# Mutating a nanobody against NATD1

The starting design was a 119-residue nanobody (VHH) modelled against Protein NATD1 from Drosophilinae, whose sequence here may represent a single domain. All structures and binding effects below are computed predictions, and none is an experimental measurement. Residues are numbered sequentially along each chain, without an antibody numbering scheme.

Target sequence: MNYALGLGEERSYGTHIVIRHTRDRFYTDINEIRAELQYTIRDGVMTIRSTNVPKELGGHGIGKLLAKAALDYALLNGQFIVIKCRFVQYYIDKYEPQYAEYILK

Starting nanobody: QVQLVESGGGLVQAGGSLRLSCAASGSTFIILKMGWYRQAPGKQRELVAAINNGGQTVYADSVKGRFTISRDNAKNTVYLQMNSLKPGDTAVYYCNLLALLGGRLVSYWGQGTQVTVSS

The predicted pose of the binder on its target:
């Protein structure tokens, strides 16, 4: 998970990744192409439902950034977490096992 | 630093009840969630019940209807009322706290309290 930029390249503007969220998704737009993670919240439970990173944005760690943003947001807001998204479960298992204690089974 | 002290464990016959308490003390912190986990010999630690700042609760399927989690915000204390205890509830029960301390997420664990349910 290392780089918002096109790894090792410099651009004069618009080259860093900004993750934003709405009531049902975390997302970033790069060159008008959107990568996003969808979720719902009900009764204090955030259910992470899907992660979609188009091929054009692949290979840059964007999915990991989306997963981290959603997980951290849930924890900072005292939400319980359910994972329905295979990518985010893989992310926790491989990269961030400390989240596992806070995931409902 | 934050310290968690569990109490209320012990030996009880099947069908009996116990009430666990977990008091959080230490530096100024904002509690986000408190919960109870348990671990039986040779098994993985599992979530039993948790309660968040909004008073919302979650329970493991194996304890629903028998265990009730509650919180006293003024005392920073969480309770677990365990009714209709079964031998399968035998485990060390650990309190867990997720909190903000100085703007950072921190997680603290108690040292555990033994619950033993005899047949």
């Amino acid at each position: 998970m290392n780089y918002a930029l096109g790894l090792g390249e410099e651009r004069s503007y618009g080259t860093h990744i900004v993750i934003r969220h709405t009531r049902d998704r975390f997302y970033t737009d790069i060159n008008e192409i959107r990568a996003e993670l969808q979720y719902t919240i009900r009764d204090g439970v955030m259910t992470i439902r899907s992660t979609n990173v188009p091929k054009e944005l692949g290979g840059h760690g964007i999915g990991k950034l989306l997963a981290k943003a959603a997980l951290d947001y849930a924890l900072l807001n005292g939400q319980f977490i359910v994972i329905k998204c295979r990518f985010v479960q893989y992310y926790i298992d491989k990269y961030e096992p400390q989240y596992a204690e806070y995931i409902l089974k | 630093q934050v310290q968690l002290v569990e109490s209320g464990g012990g030996l009880v016959q099947a069908g009996g009840s116990l009430r666990l308490s977990c008091a959080a003390s230490g530096s100024t912190f904002i509690i986000l969630k408190m919960g109870w986990y348990r671990q039986a010999p040779g098994k993985q630690r599992e979530l039993v019940a948790a309660i968040n700042n909004g008073g919302q609760t979650v329970y493991a399927d194996s304890v629903k209807g028998r265990f009730t989690i509650s919180r006293d915000n003024a005392k920073n204390t969480v309770y677990l009322q365990m009714n209709s205890l079964k031998p399968g509830d035998t485990a060390v029960y650990y309190c867990n706290l997720l909190a903000l301390l100085g703007g950072r997420l921190v997680s603290y664990w108690g040292q555990g309290t033994q619950v033993t349910v005899s047949s």

The nanobody covered a largely hydrophobic surface. Its L32 in CDR1 and L98, L100 and L105 in CDR3 gathered around the target's helical L75 and L76. Its K33, A50, N52 and V58 surrounded F80 on a target strand. At the edges, binder Q56 met target D43, binder Y37 and W109 met target E101, and binder S107 hydrogen-bonded to target Y102.

## K33W/N96I

The first candidate, K33W/N96I, was predicted to be harmless. In CDR1, K33 had touched target G78 and F80 and hydrogen-bonded to the Q79 backbone. Tryptophan kept F80 and reached Y102, but gave up the rest. Position 96 in CDR3 only grazed the target before and after. Gains and losses may have cancelled, and the starting design remained the current lead.

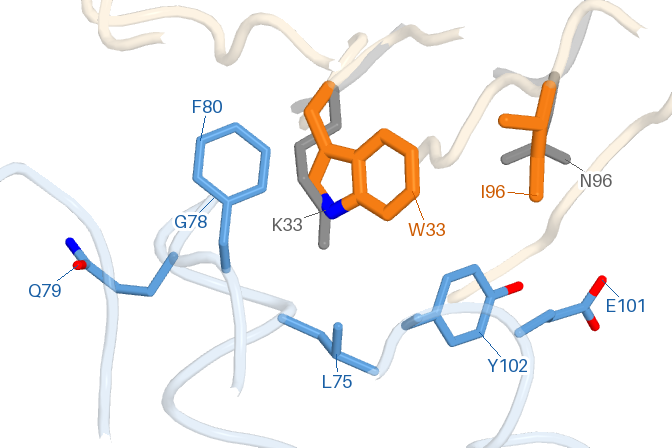
K33W/N96I near target G78, Q79, F80, E101 and Y102, with old side chains gray, new ones orange and target residues blue. The close-ups each come from a single predicted structure, whose polar contacts are dashed; some don't hold up in repeat predictions, and the text doesn't count them.

## L32T/Q56I

With L32T/Q56I, predicted affinity fell. The smaller, polar threonine only brushed target L76, where leucine had rested against it. In CDR2, isoleucine at 56 left target D43 for F80. Either mutation could have been responsible, and neither was kept.

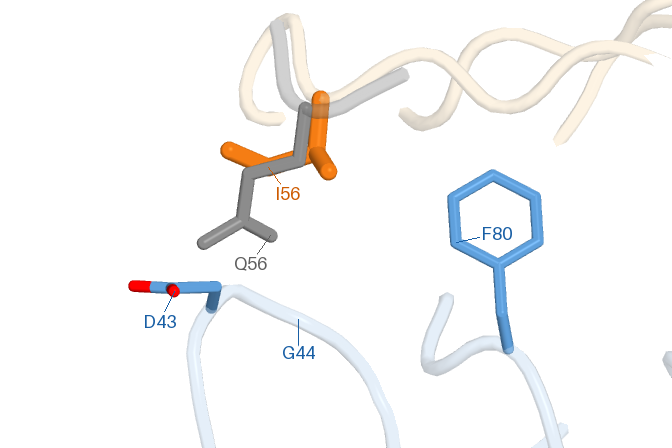
Q56I with target D43, G44 and F80.

## A50L

A50L was predicted to bind far worse. The CDR2 alanine had lain against target F80, and with leucine the complex could not be modelled reliably. There was probably room for little more than a methyl group beside the ring.

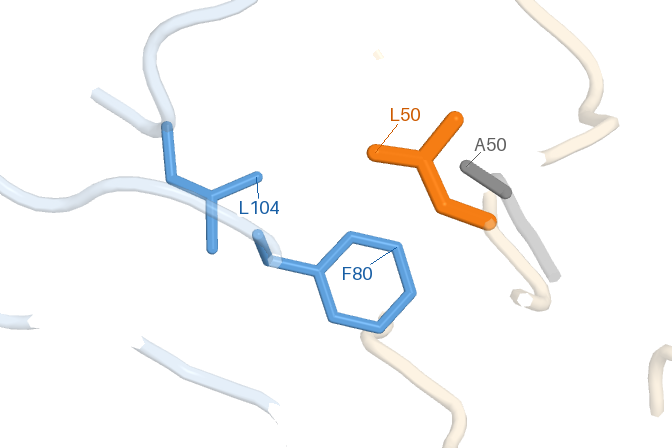
A50L beside target F80 and L104.

## L32F

L32F underperformed badly in silico. Leucine had fitted against target L76, whereas phenylalanine yielded no dependable binding arrangement. Both are hydrophobic, so the rigid ring's shape was a plausible cause.

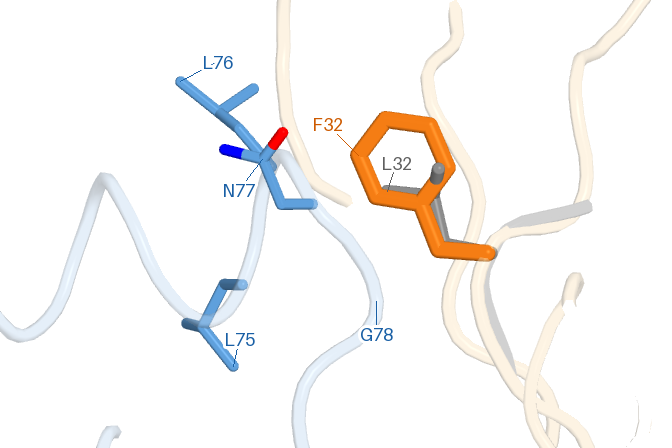
L32F near target L75, L76 and G78.

## L100I

L100I left predicted affinity about the same. The CDR3 leucine had touched target L76, while isoleucine made no consistent contact. That contact therefore seemed dispensable, and the lead was unchanged.

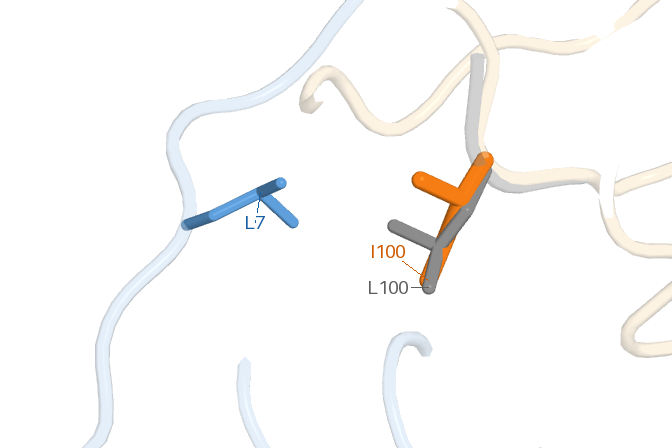
L100I near target L7, with the old binder laid onto the new pose.

## L32R/S107N

L32R/S107N was predicted to be neutral and was not adopted. Arginine replaced leucine's nonpolar contact with target L76 by a hydrogen bond to its backbone. In CDR3, asparagine preserved the hydrogen bond to target Y102 and also leaned against that residue. Elsewhere, binder Q56 reached target G44, and binder W109 left target E101. One mutation may have masked the other's effect.

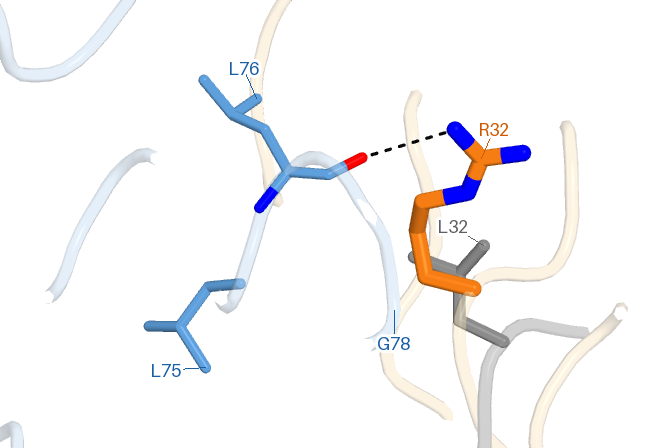
L32R with target L75, L76 and G78.

## A50F

A50F was predicted to be very harmful. Alanine's contact with target F80 gave way to a complex with no well-defined placement. Two aromatic rings can stack favorably, but only where there is space, and this position appeared to have none to spare.

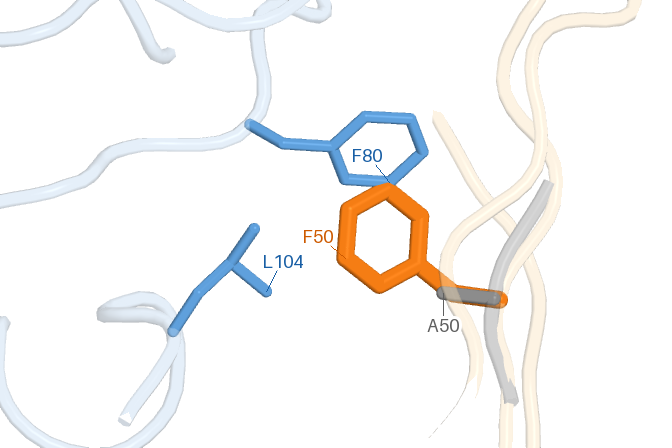
A50F beside target F80 and L104, with the variant laid onto the earlier design's pose.

## S107D

S107D was predicted to be helpful and became the current lead. Aspartate retained serine's hydrogen bond to target Y102 and added close contact with it. A carboxylate is a good acceptor for a tyrosine hydroxyl, which may explain the gain. Asparagine had made similar contacts, but its pairing with L32R prevented a clean test of charge.

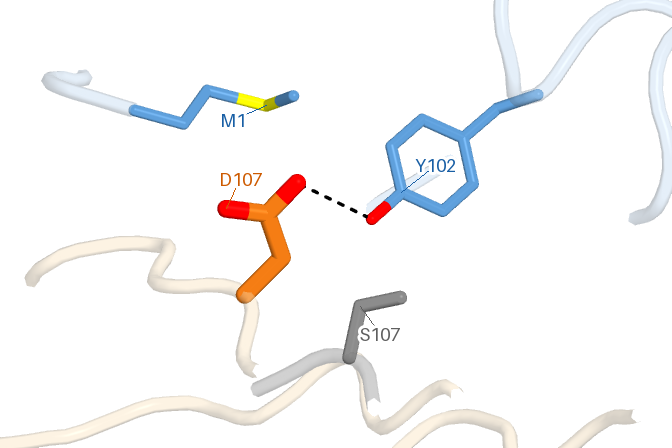
S107D with target M1 and Y102.

## Q56N

Q56N was predicted to bind more weakly than the S107D lead. Glutamine had rested on target D43 and hydrogen-bonded to the G44 backbone. Asparagine, one methylene shorter, offered only a hydrogen bond to the D43 backbone. The amide was the same, so reach seemed to matter along this target loop. Glutamine stayed.

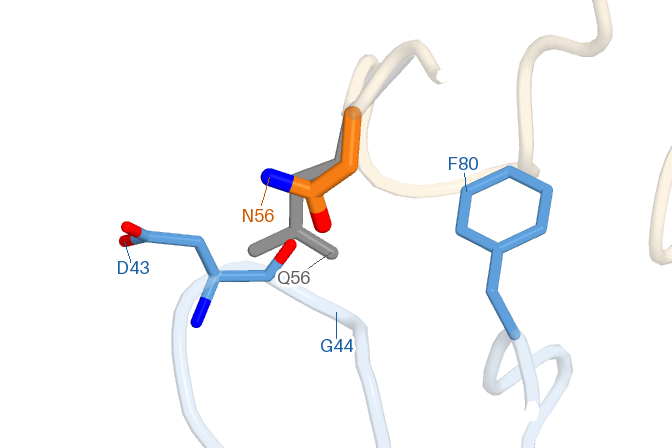
Q56N with target D43, G44 and F80.

## G102R

With G102R in the nanobody's CDR3, predicted affinity rose, and the mutation joined S107D in the current lead. Neither glycine nor arginine touched the target consistently, so direct contacts did not explain the result. The neighboring binder G103, however, gained a backbone-to-backbone hydrogen bond with target L5. Binder N52 also settled against target G78, while Q56 lost its bond to target G44. Replacing a flexible glycine may have favored a loop shape suited to the target's N-terminal segment.

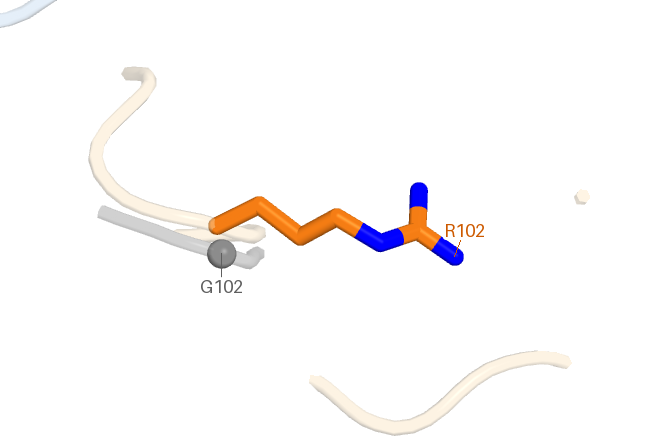
G102R, with no target residue close enough to be drawn.

## Q56N on the S107D/G102R background

On this background, Q56N underperformed in silico and was dropped. Glutamine had touched target D43, and asparagine touched both D43 and G44, so the contacts alone did not account for the decline. Still, the same result on two backgrounds suggested a preference for the longer amide.

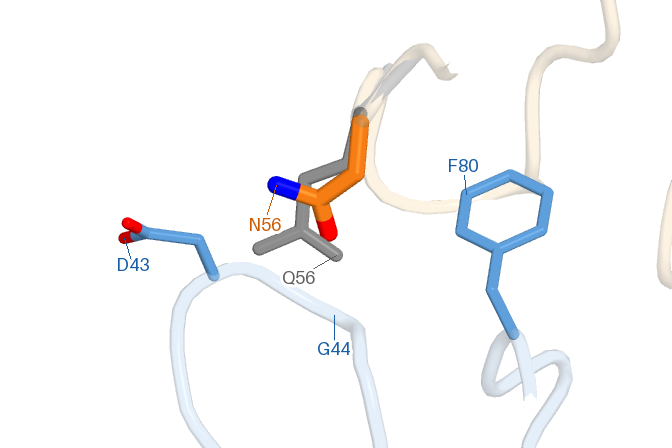
Q56N near target D43, G44 and F80.

## L32I

L32I was predicted to bind worse. Isoleucine lay against target L76 just as leucine had, and binder L105 gained contact with that residue too, but binder K33 lost target G78. Isoleucine branches closer to the backbone, which may have nudged CDR1 out of position. Leucine was retained.

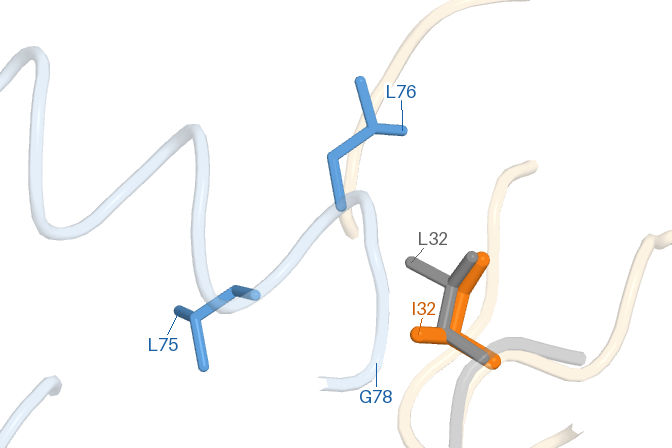
L32I with target L75, L76 and G78.

## A50F on the S107D/G102R background

Predicted affinity fell sharply when A50F was added to the current lead. Where alanine had sat against target F80, phenylalanine again left the binding mode unresolved. The improvements in CDR3 apparently could not offset crowding at this site.

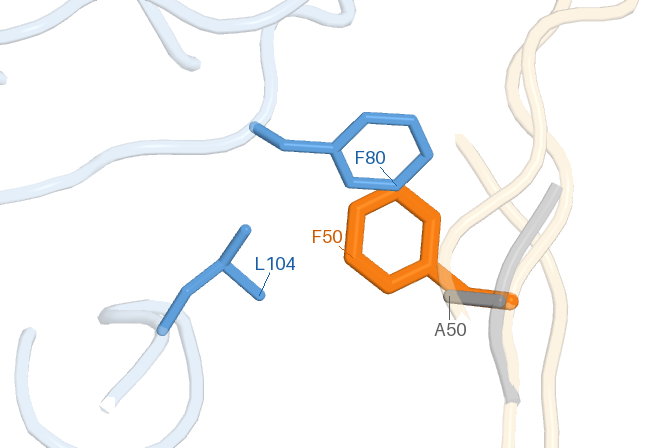
A50F near target F80 and L104, with the variant laid onto the earlier design's pose.

## K33Y/V106Y

K33Y/V106Y was predicted to bind much more weakly. Like tryptophan before it, tyrosine at 33 touched target F80 and Y102 while giving up G78 and the Q79 backbone bond. In CDR3, V106 had rested on target N2, but its replacement found no stable partner. Binder L105 gained target L76, yet N52 lost target G78, and binder G103 and R104 lost their hydrogen bonds to target L5 and N2.

Because a ring at 33 had been tolerated in K33W/N96I, disruption of the N-terminal contacts by V106Y was a plausible cause. The two mutations were not separated, however, and both were discarded.

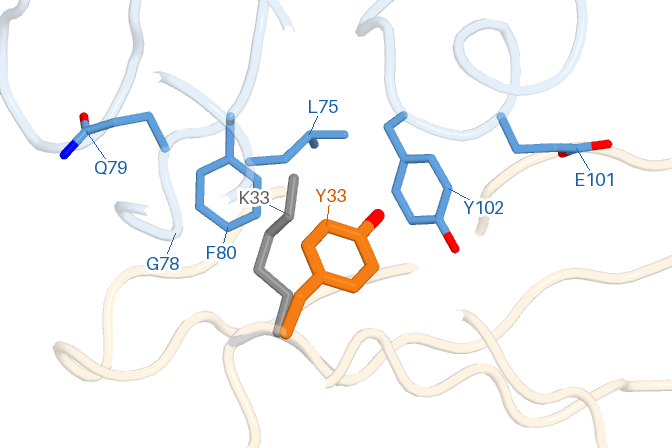
K33Y with target G78, Q79, F80 and Y102.

## D107H

D107H was predicted to be severely harmful. In the current lead, aspartate touched and hydrogen-bonded to both target Y102 and M1, engaging the M1 backbone. Histidine produced no trustworthy model of the complex. Serine, asparagine and aspartate had all been accommodated, so the ring's bulk was a likely problem, perhaps compounded by losing a negative charge near the target's amino terminus.

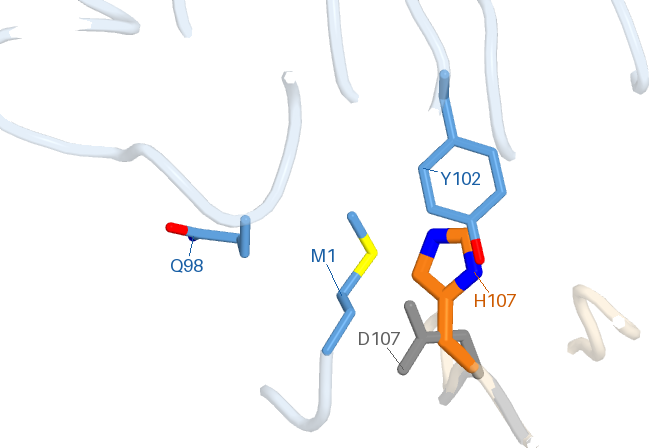
D107H near target M1, Q98 and Y102, with the variant laid onto the earlier design's pose.

## K33I/L100G

K33I/L100G outperformed the current lead in silico and was carried forward. Isoleucine kept lysine's contacts with target G78 and F80, though not the Q79 backbone bond. Glycine at 100 gave up leucine's contacts with target L5 and L76. Binder L105 moved onto target L76 and away from L5, while binder N52 lost close contact with target G78 and binder R104 lost its bond to target N2.

A compact nonpolar side chain may suit the edge of F80 better than a charged one, and glycine may have let CDR3 settle differently. Neither mutation was tested alone, so the credit belonged to the pair.

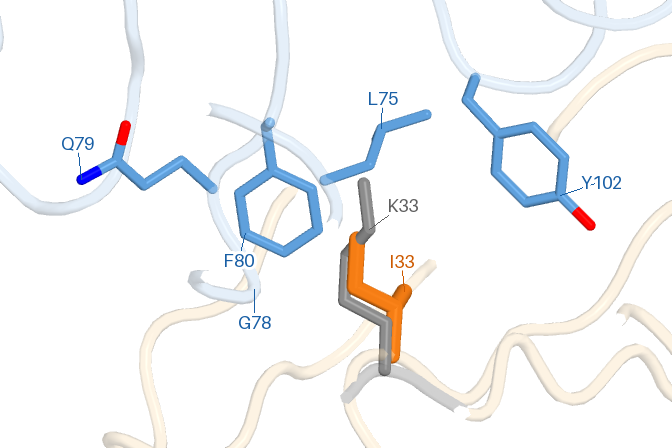
K33I with target G78, Q79, F80 and Y102.

## The final design

The best design overall carried K33I/L100G/G102R/S107D. It was predicted to bind far better than the starting nanobody, with a confidently modelled interface.

Final nanobody: QVQLVESGGGLVQAGGSLRLSCAASGSTFIILIMGWYRQAPGKQRELVAAINNGGQTVYADSVKGRFTISRDNAKNTVYLQMNSLKPGDTAVYYCNLLAGLRGRLVDYWGQGTQVTVSS

Its CDR3 ran alongside the target's N-terminus, with backbone hydrogen bonds from binder L105 to target N2 and from binder V106 to target M1. In the framework, R45 formed a salt bridge with target E101.

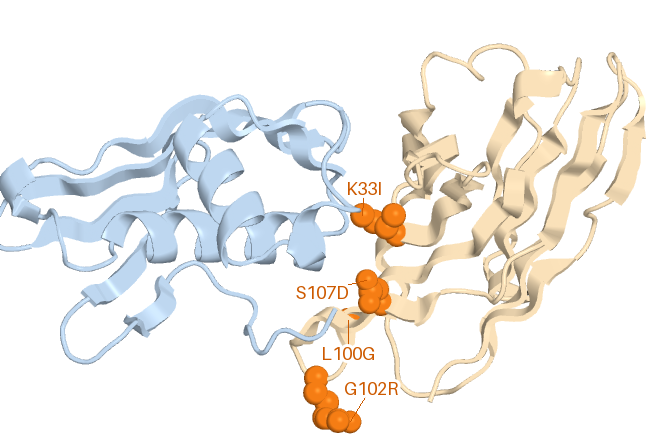
The final complex, with the target pale blue, the binder pale orange and side chains that differ from the start shown as orange spheres.

## What this target wants from a binder

The predictions favored a close, mostly nonpolar fit over target L75, L76 and F80. Binder L32, L98 and L105 covered the helix, and no tested replacement improved on leucine at 32. Binder I33, A50, N52 and V58 enclosed F80, with alanine strongly preferred at 50 over leucine or phenylalanine.

Around that core, the models favored polar partners: glutamine at 56 for target D43 and G44, and aspartate at 107 for target M1 and Y102. Binder Y37, R45 and W109 held target E101. CDR3 appeared to benefit from a shape that paired with the target's N-terminal backbone, and it accepted glycine at 100 and arginine at 102 without steady contact from either.

The predictions argued against enlarging position 50, placing phenylalanine or isoleucine at 32, shortening Q56, putting histidine at 107, or combining tyrosines at 33 and 106.